Side-chain substitutions in a minibinder against a TetR family regulator

The starting design is a 63-residue minibinder that lays its first helix across the target, a TetR family transcriptional regulator from Actinomycetes, with some support from its second helix. All structures are computed, and effects on binding are inferred from those models rather than measured.

Target sequence: MHYLAMDLKLPEPAKDRRVRRSRAALMRAAVELVTERGTAAVALSDIAEAADVSRRVVYQHFGDRDTLLLEAGLDLARRELLPRLMDCPPETSGRDRALAVSRHFAEHRVFYRALLTGSCAFALDRGLISLLLPVNRQSVRQLYGDRLDPQTVDDMATFLAGGGAAFVTAWVVEAADPLDPEAFTDRLLRVTSVLSTAAHHQSADAPETAVPPSVGTSALEDRP

Starting binder sequence: MKLTADELYDAMFAVSDAMSDHKEFVQKYGGDSPEFKKEADKIWNEMSKLMEFLQKELKEVES

Structure prediction before any mutation:
Amino acid sequence: MHYLAMDLKLPEPAKDRRVRRSRAALMRAAVELVTERGTAAVALSDIAEAADVSRRVVYQHFGDRDTLLLEAGLDLARRELLPRLMDCPPETSGRDRALAVSRHFAEHRVFYRALLTGSCAFALDRGLISLLLPVNRQSVRQLYGDRLDPQTVDDMATFLAGGGAAFVTAWVVEAADPLDPEAFTDRLLRVTSVLSTAAHHQSADAPETAVPPSVGTSALEDRP
Amino acid sequence: MKLTADELYDAMFAVSDAMSDHKEFVQKYGGDSPEFKKEADKIWNEMSKLMEFLQKELKEVES
């Protein structure tokens, strides 16, 4: 039996699944090869081969190596970091969120160090900040929202995300092996404790209830 | 002797990889030297011209 309509598959649903699989395969192959070789200077052809994806598809979806590596890094954080941050209930201490971030970067240190010292370093840094900013904003709003207008919530989330990213980047790039996520988390919490003490001193007449956001939103304890 | 689509993609990937490596080199070693930046921009422009040529050749092969 042969019908023209029955022989025509619904190419757009199957094409969408194939596109998602090809993109995922390329991004995962990029992470694996960069990690294995310790450098972002991996050939696009090697990534295409490792992913079993044609060169045409690589070019059509990413265009160049920096775009593929950037999207691979953001995909890694979206798949492995964001869920762990979203699984931390609001009542959980800021330490748990900060530690989740620290562990993620330590687990993937070779990959992140390679990208953060390479040609897509600035774009990756900005992309990670943007990816995590909604989590930071939610945490600032949850802890300070009744006291802050929306613009101030956004500004705090941005400031804390930027400062946190600078600390993480310096740690991933410069610290001695092996990375110690527990010790690094304690460094972050110490800095935020100092900042909270300064803020509490300025507002001595008002109750201090805030746990400011950071690379782990509850990493900043407002209780000096 | 015309390049196949596959050969053109390989060449385009090699140029793209070289452009990424060049950008990393400039970021790591460029400093604030105006003469270094001028030469680095010249090299970048030549690679961009080559990429543009390869993209035109690819369109002809795939048309």
């Amino acid at each position: 039996m042969h019908y023209l309509a029955m022989d025509l598959k619904l190419p757009e649903p199957a094409k969408d699944r194939r596109v998602r699989r090809s993109r995922a395969a390329l991004m995962r192959a990029a992470v694996e090869l960069v990690t294995e070789r310790g450098t972002a200077a991996v050939a696009l052809s090697d990534i295409a081969e490792a992913a079993d994806v044609s060169r045409r598809v690589v070019y059509q979806h990413f265009g160049d190596r920096d775009t593929l590596l950037l999207e691979a890094g953001l995909d890694l954080a979206r798949r492995e970091l964001l869920p762990r941050l979203m699984d931390c209930p609001p009542e959980t201490s800021g330490r748990d969120r900060a530690l989740a971030v620290s562990r993620h970067f330590a687990e993937h240190r070779v990959f992140y160090r390679a990208l953060l010292t390479g040609s897509c370093a600035f774009a990756l840094d900005r992309g990670l900040i943007s990816l995590l900013l909604p989590v930071n904003r939610q945490s600032v709003r949850q802890l300070y929202g009744d006291r802050l207008d929306p613009q101030t919530v956004d500004d705090m989330a941005t400031f804390l995300a930027g400062g946190g990213a600078a600390f993480v980047t310096a740690w991933v790039v410069e610290a001695a092996d092996p990375l110690d996520p527990e010790a690094f988390t304690d460094r972050l919490l110490r800095v935020t404790s100092v900042l909270s003490t300064a803020a509490h001193h300025q507002s001595a007449d008002a109750p201090e209830t805030a746990v400011p956001p950071s690379v782990g939103t509850s990493a900043l304890e407002d209780r000096p | 002797m015309k390049l196949t689509a596959d050969e053109l993609y390989d060449a385009m990937f090699a140029v793209s990889d070289a452009m990424s490596d060049h950008k990393e080199f400039v970021q790591k070693y460029g400093g604030d030297s105006p003469e270094f930046k001028k030469e680095a921009d010249k090299i970048w422009n030549e690679m961009s011209k080559l990429m543009e040529f390869l993209q035109k050749e690819l369109k002809e092969v795939e048309s």

On the binder's first helix, Y9, M12 and F13 gather around target Y59, with F13 also reaching target L44 and V58. Binder D10 pairs with target R55, and binder D17 hydrogen bonds to the target backbone at L44. Farther along, binder D21 and K23 form salt bridges with target R65 and D66, respectively. From the second helix, Q55 hydrogen bonds to target Y59 and E62 pairs with target R56. Each variant is built on, and compared with, the best design so far, called the incumbent. Substitutions always refer to the binder.

The first variant, D10Q, replaces the aspartate that lies against target R55 and forms a salt bridge with it. Introduced into this binder, D10Q is a predicted improvement for binding. The glutamine still touches R55, and binder D6 takes up the salt bridge. The arginine thus keeps an acidic partner, which may make a charge at position 10 unnecessary. D10Q is carried forward.

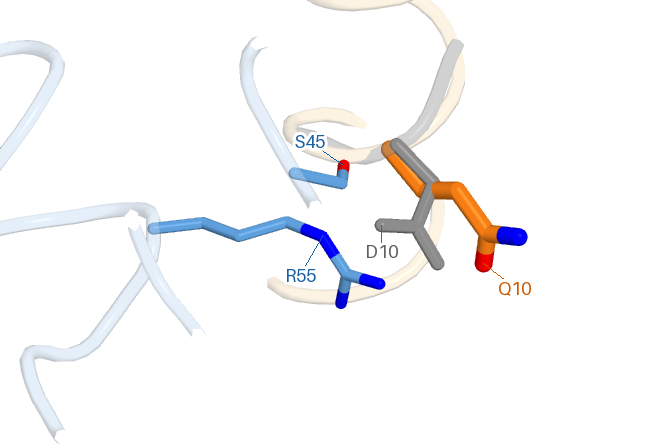
D10Q beside target S45 and R55, with the old side chain in gray, the new one in orange and target residues in blue. Only one of the repeated predictions is pictured each time, with dashes for its possible hydrogen bonds; a bond that most other predictions lack is treated as absent in the text.

D17I changes the first-helix aspartate that contacts target A43 and hydrogen bonds to the backbone of L44. Predicted affinity drops sharply relative to the incumbent, and the binder can no longer be placed reliably. Isoleucine cannot accept a hydrogen bond, so it would probably leave that backbone site without a partner.

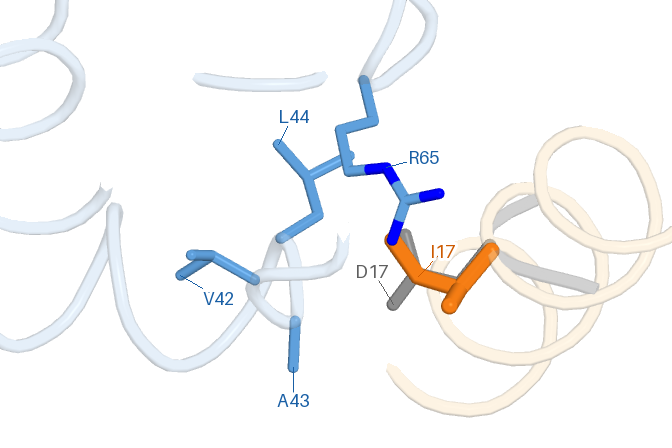
D17I, overlaid on the earlier pose, with target V42, A43, L44 and R65.

Y9Q replaces the tyrosine resting against target R55, R56 and Y59. When it is put into the binder, computed affinity falls steeply. No dependable binding arrangement emerges. An aromatic ring offers a broad face to arginine and tyrosine side chains, which a flexible glutamine probably cannot match.

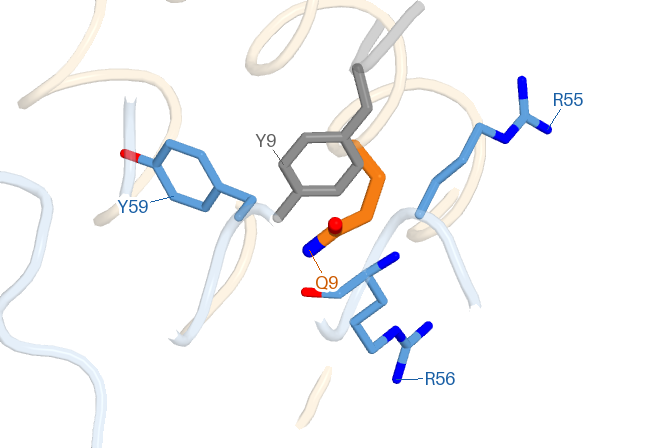
Y9Q with target R55, R56 and Y59.

D17N puts an amide in place of the carboxylate that meets target A43 and the L44 backbone. With this substitution, the binder is expected to bind far worse, and its position becomes uncertain. Asparagine is nearly the same size as aspartate, so the loss suggests that the charge matters, perhaps because a carboxylate is a stronger acceptor for a backbone NH.

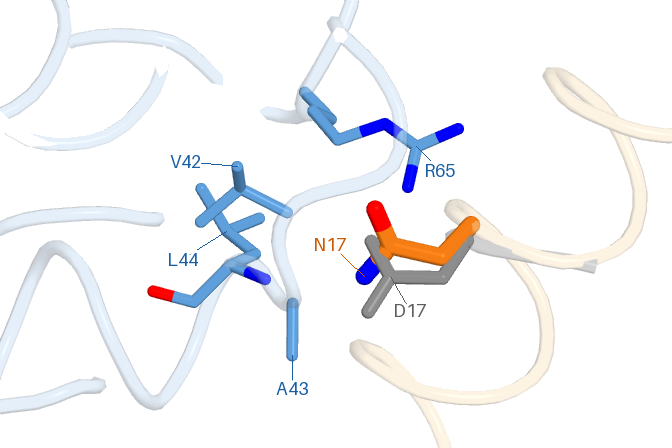
D17N, overlaid on the earlier pose, with target V42, A43, L44 and R65.

M12T+F13Y+E62N alters binder residues on both helices. M12 touches target Y59, F13 contacts target L44, S45, R55, V58 and Y59, and E62 pairs with target R56. Together the substitutions are a major setback for predicted binding, leaving no well-defined complex. They shorten a nonpolar side chain, bring a hydroxyl to a largely hydrophobic patch and remove a charge, but their effects cannot be separated.

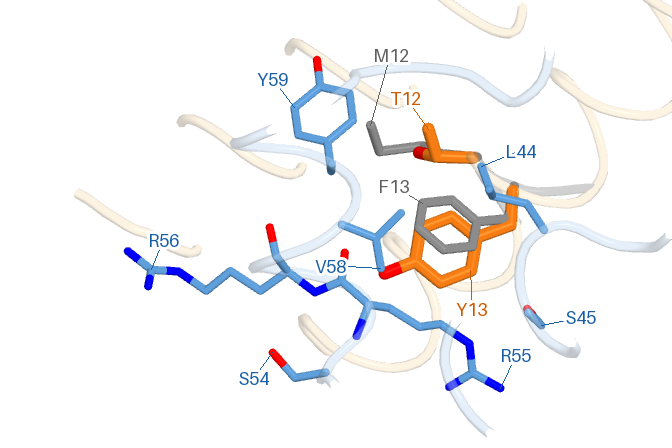
F13Y and M12T, overlaid on the earlier pose, with target residues including L44, R55, V58 and Y59.

D17Y places an aromatic ring where aspartate meets target A43 and bonds to the L44 backbone. Modelled affinity is greatly decreased relative to the incumbent, and the binder finds no convincing placement. Tyrosine is uncharged and much larger, so its hydroxyl is unlikely to land where the carboxylate did.

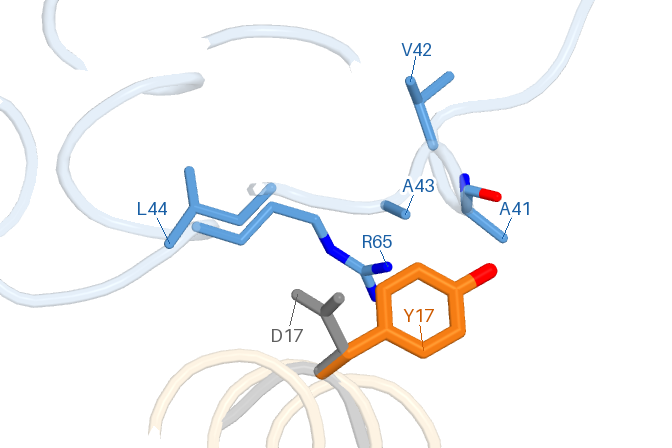
D17Y, overlaid on the earlier pose, with target A41, V42, A43, L44 and R65.

F13L replaces the ring that sits among target L44, S45, R55, V58 and Y59. With leucine there, predicted affinity rises. The new side chain keeps all of these neighbors except S45. Binder S16 gains a hydrogen bond to the target G63 backbone, and binder S20 trades its bond to target D66 for contact with R65. Binder E24 loses touch with target G118, and the salt bridge from binder E62 to target R56 disappears. A smaller hydrophobic side chain may let the helix settle more favorably. F13L joins D10Q in the incumbent.

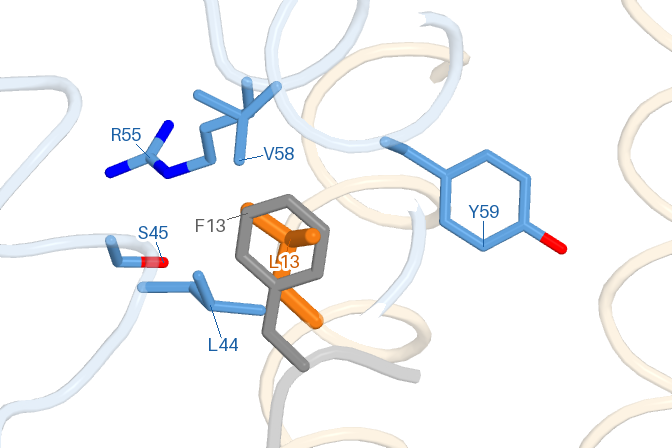
F13L among target L44, S45, R55, V58 and Y59.

Y9F removes only the hydroxyl from the ring lying against target R55, R56 and Y59. The binder ends up binding worse in the prediction. Phenylalanine keeps the same neighbors, while binder Q10 gains a hydrogen bond to target R55 and binder E62 regains its salt bridge with R56. These contacts do not account for the decline, though the comparison suggests that the hydroxyl is useful.

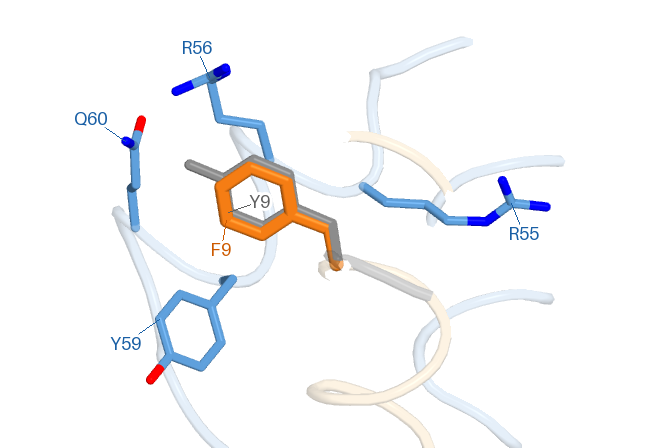
Y9F with target R55, R56, Y59 and Q60.

Y9W enlarges the same ring, which contacts target R55, R56 and Y59. The substitution is a setback for computed binding. Tryptophan retains R56 and Y59 but loses R55, and binder L13 parts from target V58, although binder Q27 gains a hydrogen bond to the target G118 backbone. The bulkier ring may disturb the fit of the neighboring leucine.

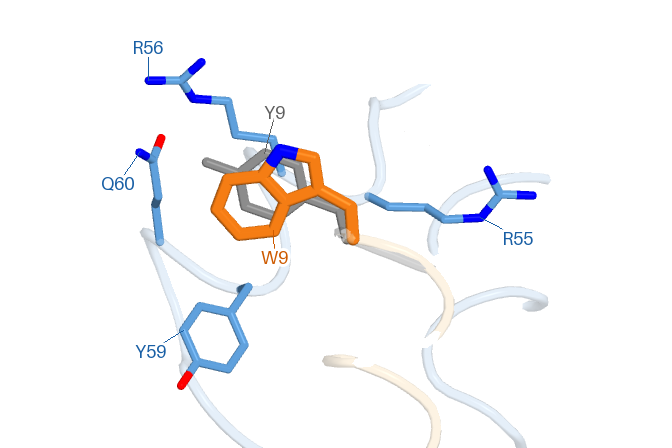
Y9W with target R55, R56, Y59 and Q60.

Q10Y+Q27M+Q55E replaces three binder glutamines. On the first helix, Q10 touches target R55 and Q27 touches target S119, while Q55 on the second hydrogen bonds to target Y59. Predicted affinity increases relative to the incumbent. Y10 reaches both S45 and R55, M27 covers both G118 and S119, and E55 keeps the bond to Y59. Broader packing or a charged hydrogen-bond acceptor could each contribute, so no single substitution can be credited. All three are carried forward.

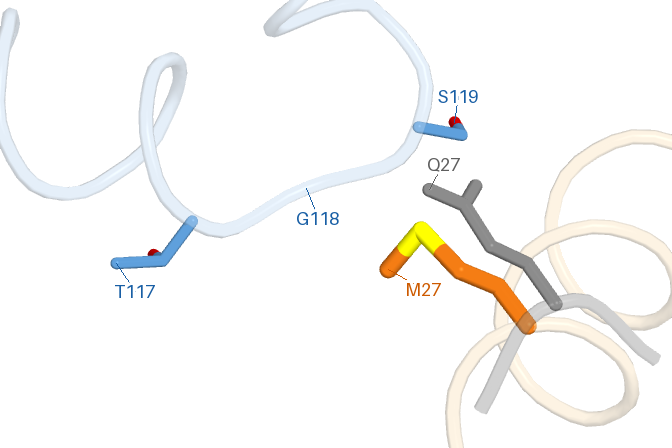
Q27M beside target T117, G118 and S119.

Y9P replaces a tyrosine that, in the new incumbent, hydrogen bonds to target Q60 as well as touching R55, R56 and Y59. When proline is put here, expected affinity falls a long way. It still contacts the arginines but loses Y59 and Q60, and binder D6 no longer pairs with R55. Added contacts from binder E55 to target Y59 and from binder E62 to target R56 do not compensate. The missing ring is a likely cause, and proline may also distort the helix.

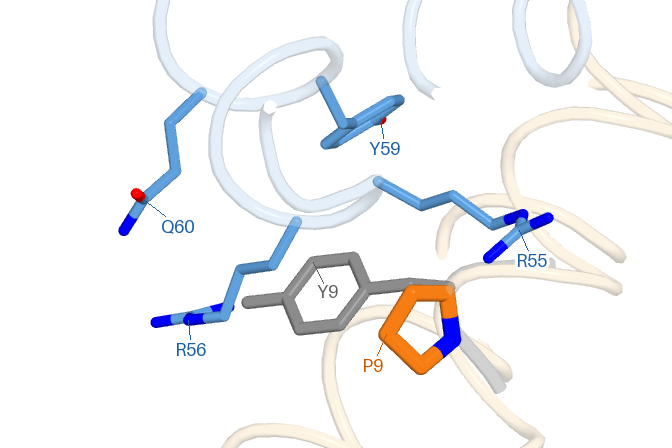
Y9P with target R55, R56, Y59 and Q60.

D17E lengthens the acidic side chain that now lies against target A43 and L44 and bonds to the L44 backbone. The binder is predicted to bind far worse, with no trustworthy position on the target. Because the charge is preserved, reach appears to matter too: one extra methylene probably carries the carboxylate past its backbone partner.

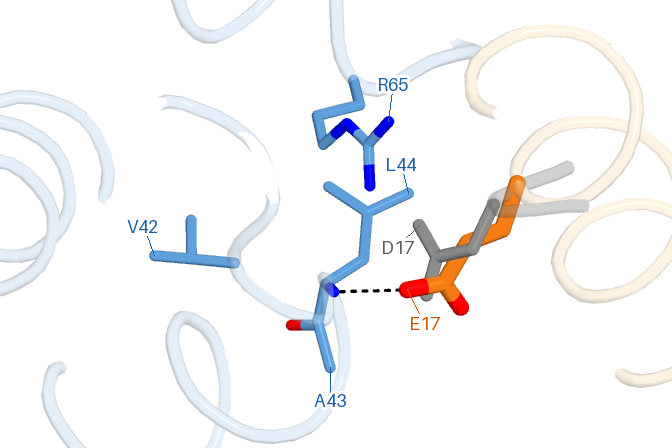
D17E, overlaid on the earlier pose, with target V42, A43, L44 and R65.

M27Q restores glutamine where methionine covers target G118 and S119. In this binder it is a neutral change for predicted binding. The glutamine only grazes those loop residues, which suggests that packing there adds little and that methionine was not the main source of the earlier gain. The incumbent keeps M27.

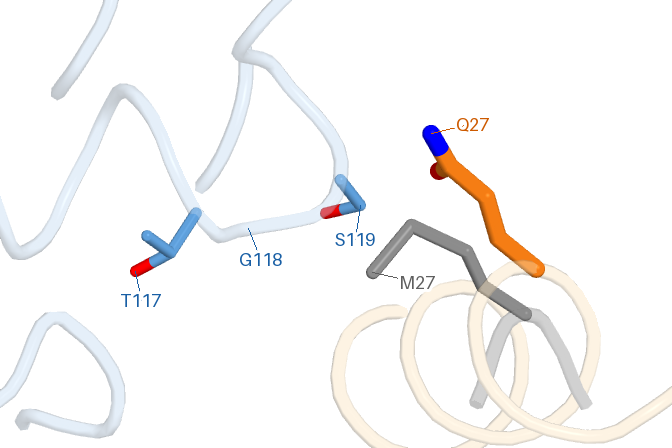
M27Q beside target T117, G118 and S119.

Y9Q+E24N+M27Q changes binder residues far apart on the first helix. Y9 contacts target R55, R56, Y59 and Q60, E24 brushes target R65, T117 and G118, and M27 rests on target G118 and S119. Computed affinity is much lower than the incumbent's. Q9 retains only R56, N24 remains marginal and Q27 bonds to the G118 backbone, while binder E62 pairs with target R56. Given the single variants, Y9Q is the likeliest cause, though E24N is untested alone.

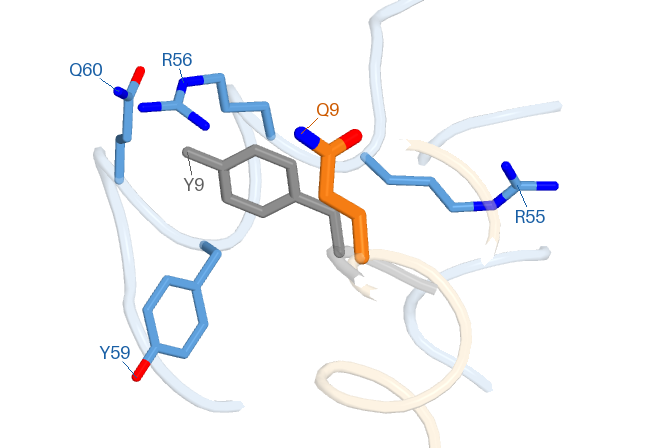
Y9Q with target R55, R56, Y59 and Q60.

L13M puts a longer, unbranched side chain in place of the leucine among target L44, R55, V58 and Y59. Modelled affinity falls. Methionine keeps these neighbors and adds S45, and binder D6 lies closer against target R55, but binder S20 loses target R65 and binder M51 loses target Y59. Like phenylalanine, methionine extends to S45 and fares worse than leucine, suggesting that a compact side chain seats the binder better.

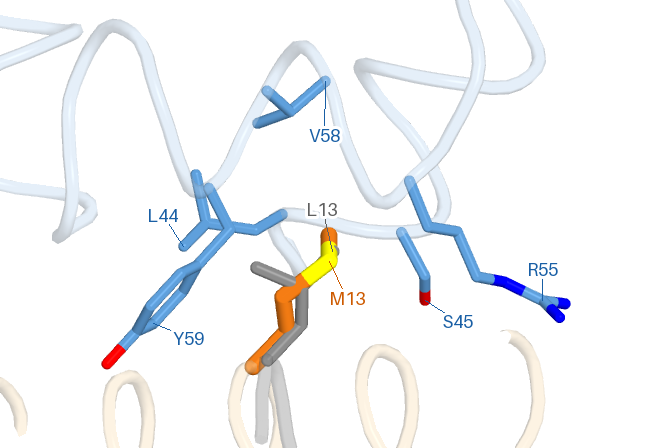
L13M among target L44, S45, R55, V58 and Y59.

S20D+D21N+K23A alters a polar stretch of the first helix, where S20 touches target R65, D21 forms a salt bridge with it, and K23 pairs with target D66 and touches S119. The binder is expected to bind much worse, and the complex is no longer reliably modelled. Removing both salt bridges while placing a new acid near target D64 and D66 is a plausible cause, but the individual contributions are unknown.

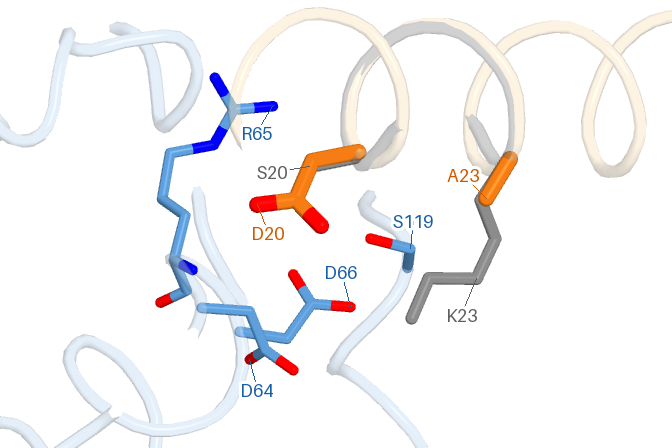
S20D and K23A, overlaid on the earlier pose, with target D64, R65, D66 and S119.

Y10L replaces the tyrosine lying against target S45 and R55. The substitution leaves predicted binding about the same. Leucine keeps R55 and gives up S45, so neither the ring nor its extra reach seems necessary here. The incumbent keeps Y10.

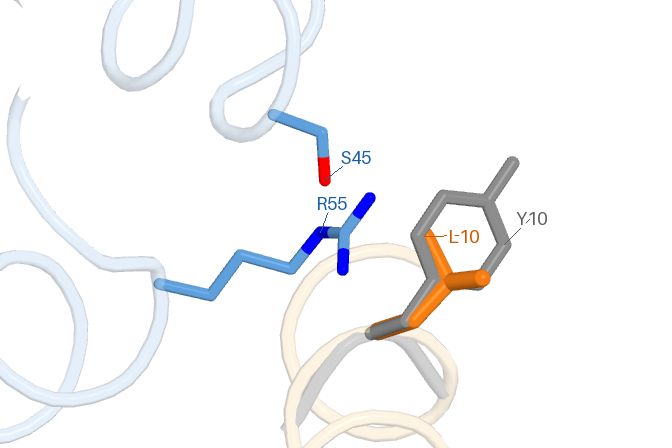
Y10L beside target S45 and R55.

S16P replaces the first-helix serine that hydrogen bonds to the target G63 backbone. Predicted affinity decreases greatly relative to the incumbent. Proline touches target D64 instead, the binder shifts, and its Y9 loses both the contact with target R55 and the bond to Q60. Proline has no hydroxyl and tends to kink a helix, which could explain why the disturbance spreads.

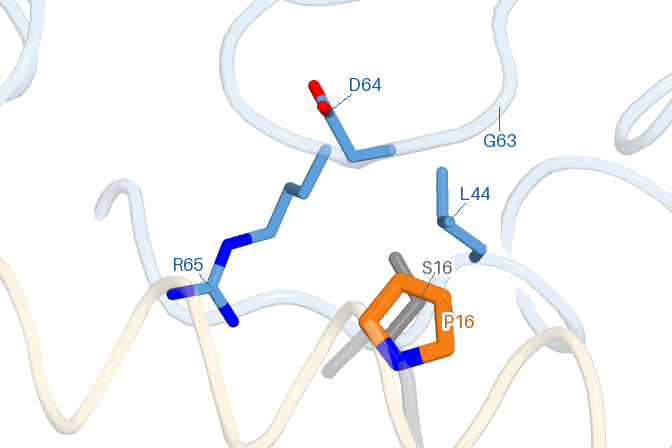
S16P with target L44, G63, D64 and R65.

The best design overall is the incumbent established by Q10Y+Q27M+Q55E, which differs from the start by D10Y+F13L+Q27M+Q55E. Its interface is modelled with confidence, and it is predicted to bind far better than the starting design.

Final binder sequence: MKLTADELYYAMLAVSDAMSDHKEFVMKYGGDSPEFKKEADKIWNEMSKLMEFLEKELKEVES

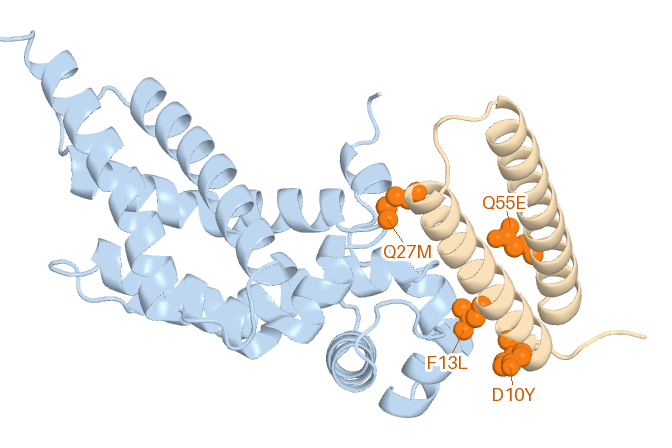
The final complex, with the target in pale blue, the binder in pale orange and side chains that differ from the start as orange spheres.

Against this target, the predictions favor a helix anchored at binder positions 9, 13 and 17. Position 9 calls for tyrosine, with its ring against target R55, R56 and Y59 and its hydroxyl available to Q60. Other aromatics lose ground, and glutamine or proline loses much more. Position 13 suits a compact hydrophobic side chain beside target L44, V58 and Y59, with leucine preferred to phenylalanine or methionine. Position 17 needs aspartate at the target L44 backbone, where every tested change of charge or length is heavily penalized.

Around these anchors, the favored design keeps binder S16 at the target G63 backbone, binder D21 and K23 opposite target R65 and D66, and binder M12, M51 and E55 around target Y59, though most of these are not tested singly. Positions 10 and 27 are more permissive: tyrosine or leucine serves at 10, with binder D6 pairing with target R55, and methionine or glutamine serves at 27. The predictions argue against proline in the contacting helix, against stripping its salt bridges together, and against accepting new peripheral contacts at the expense of the anchors.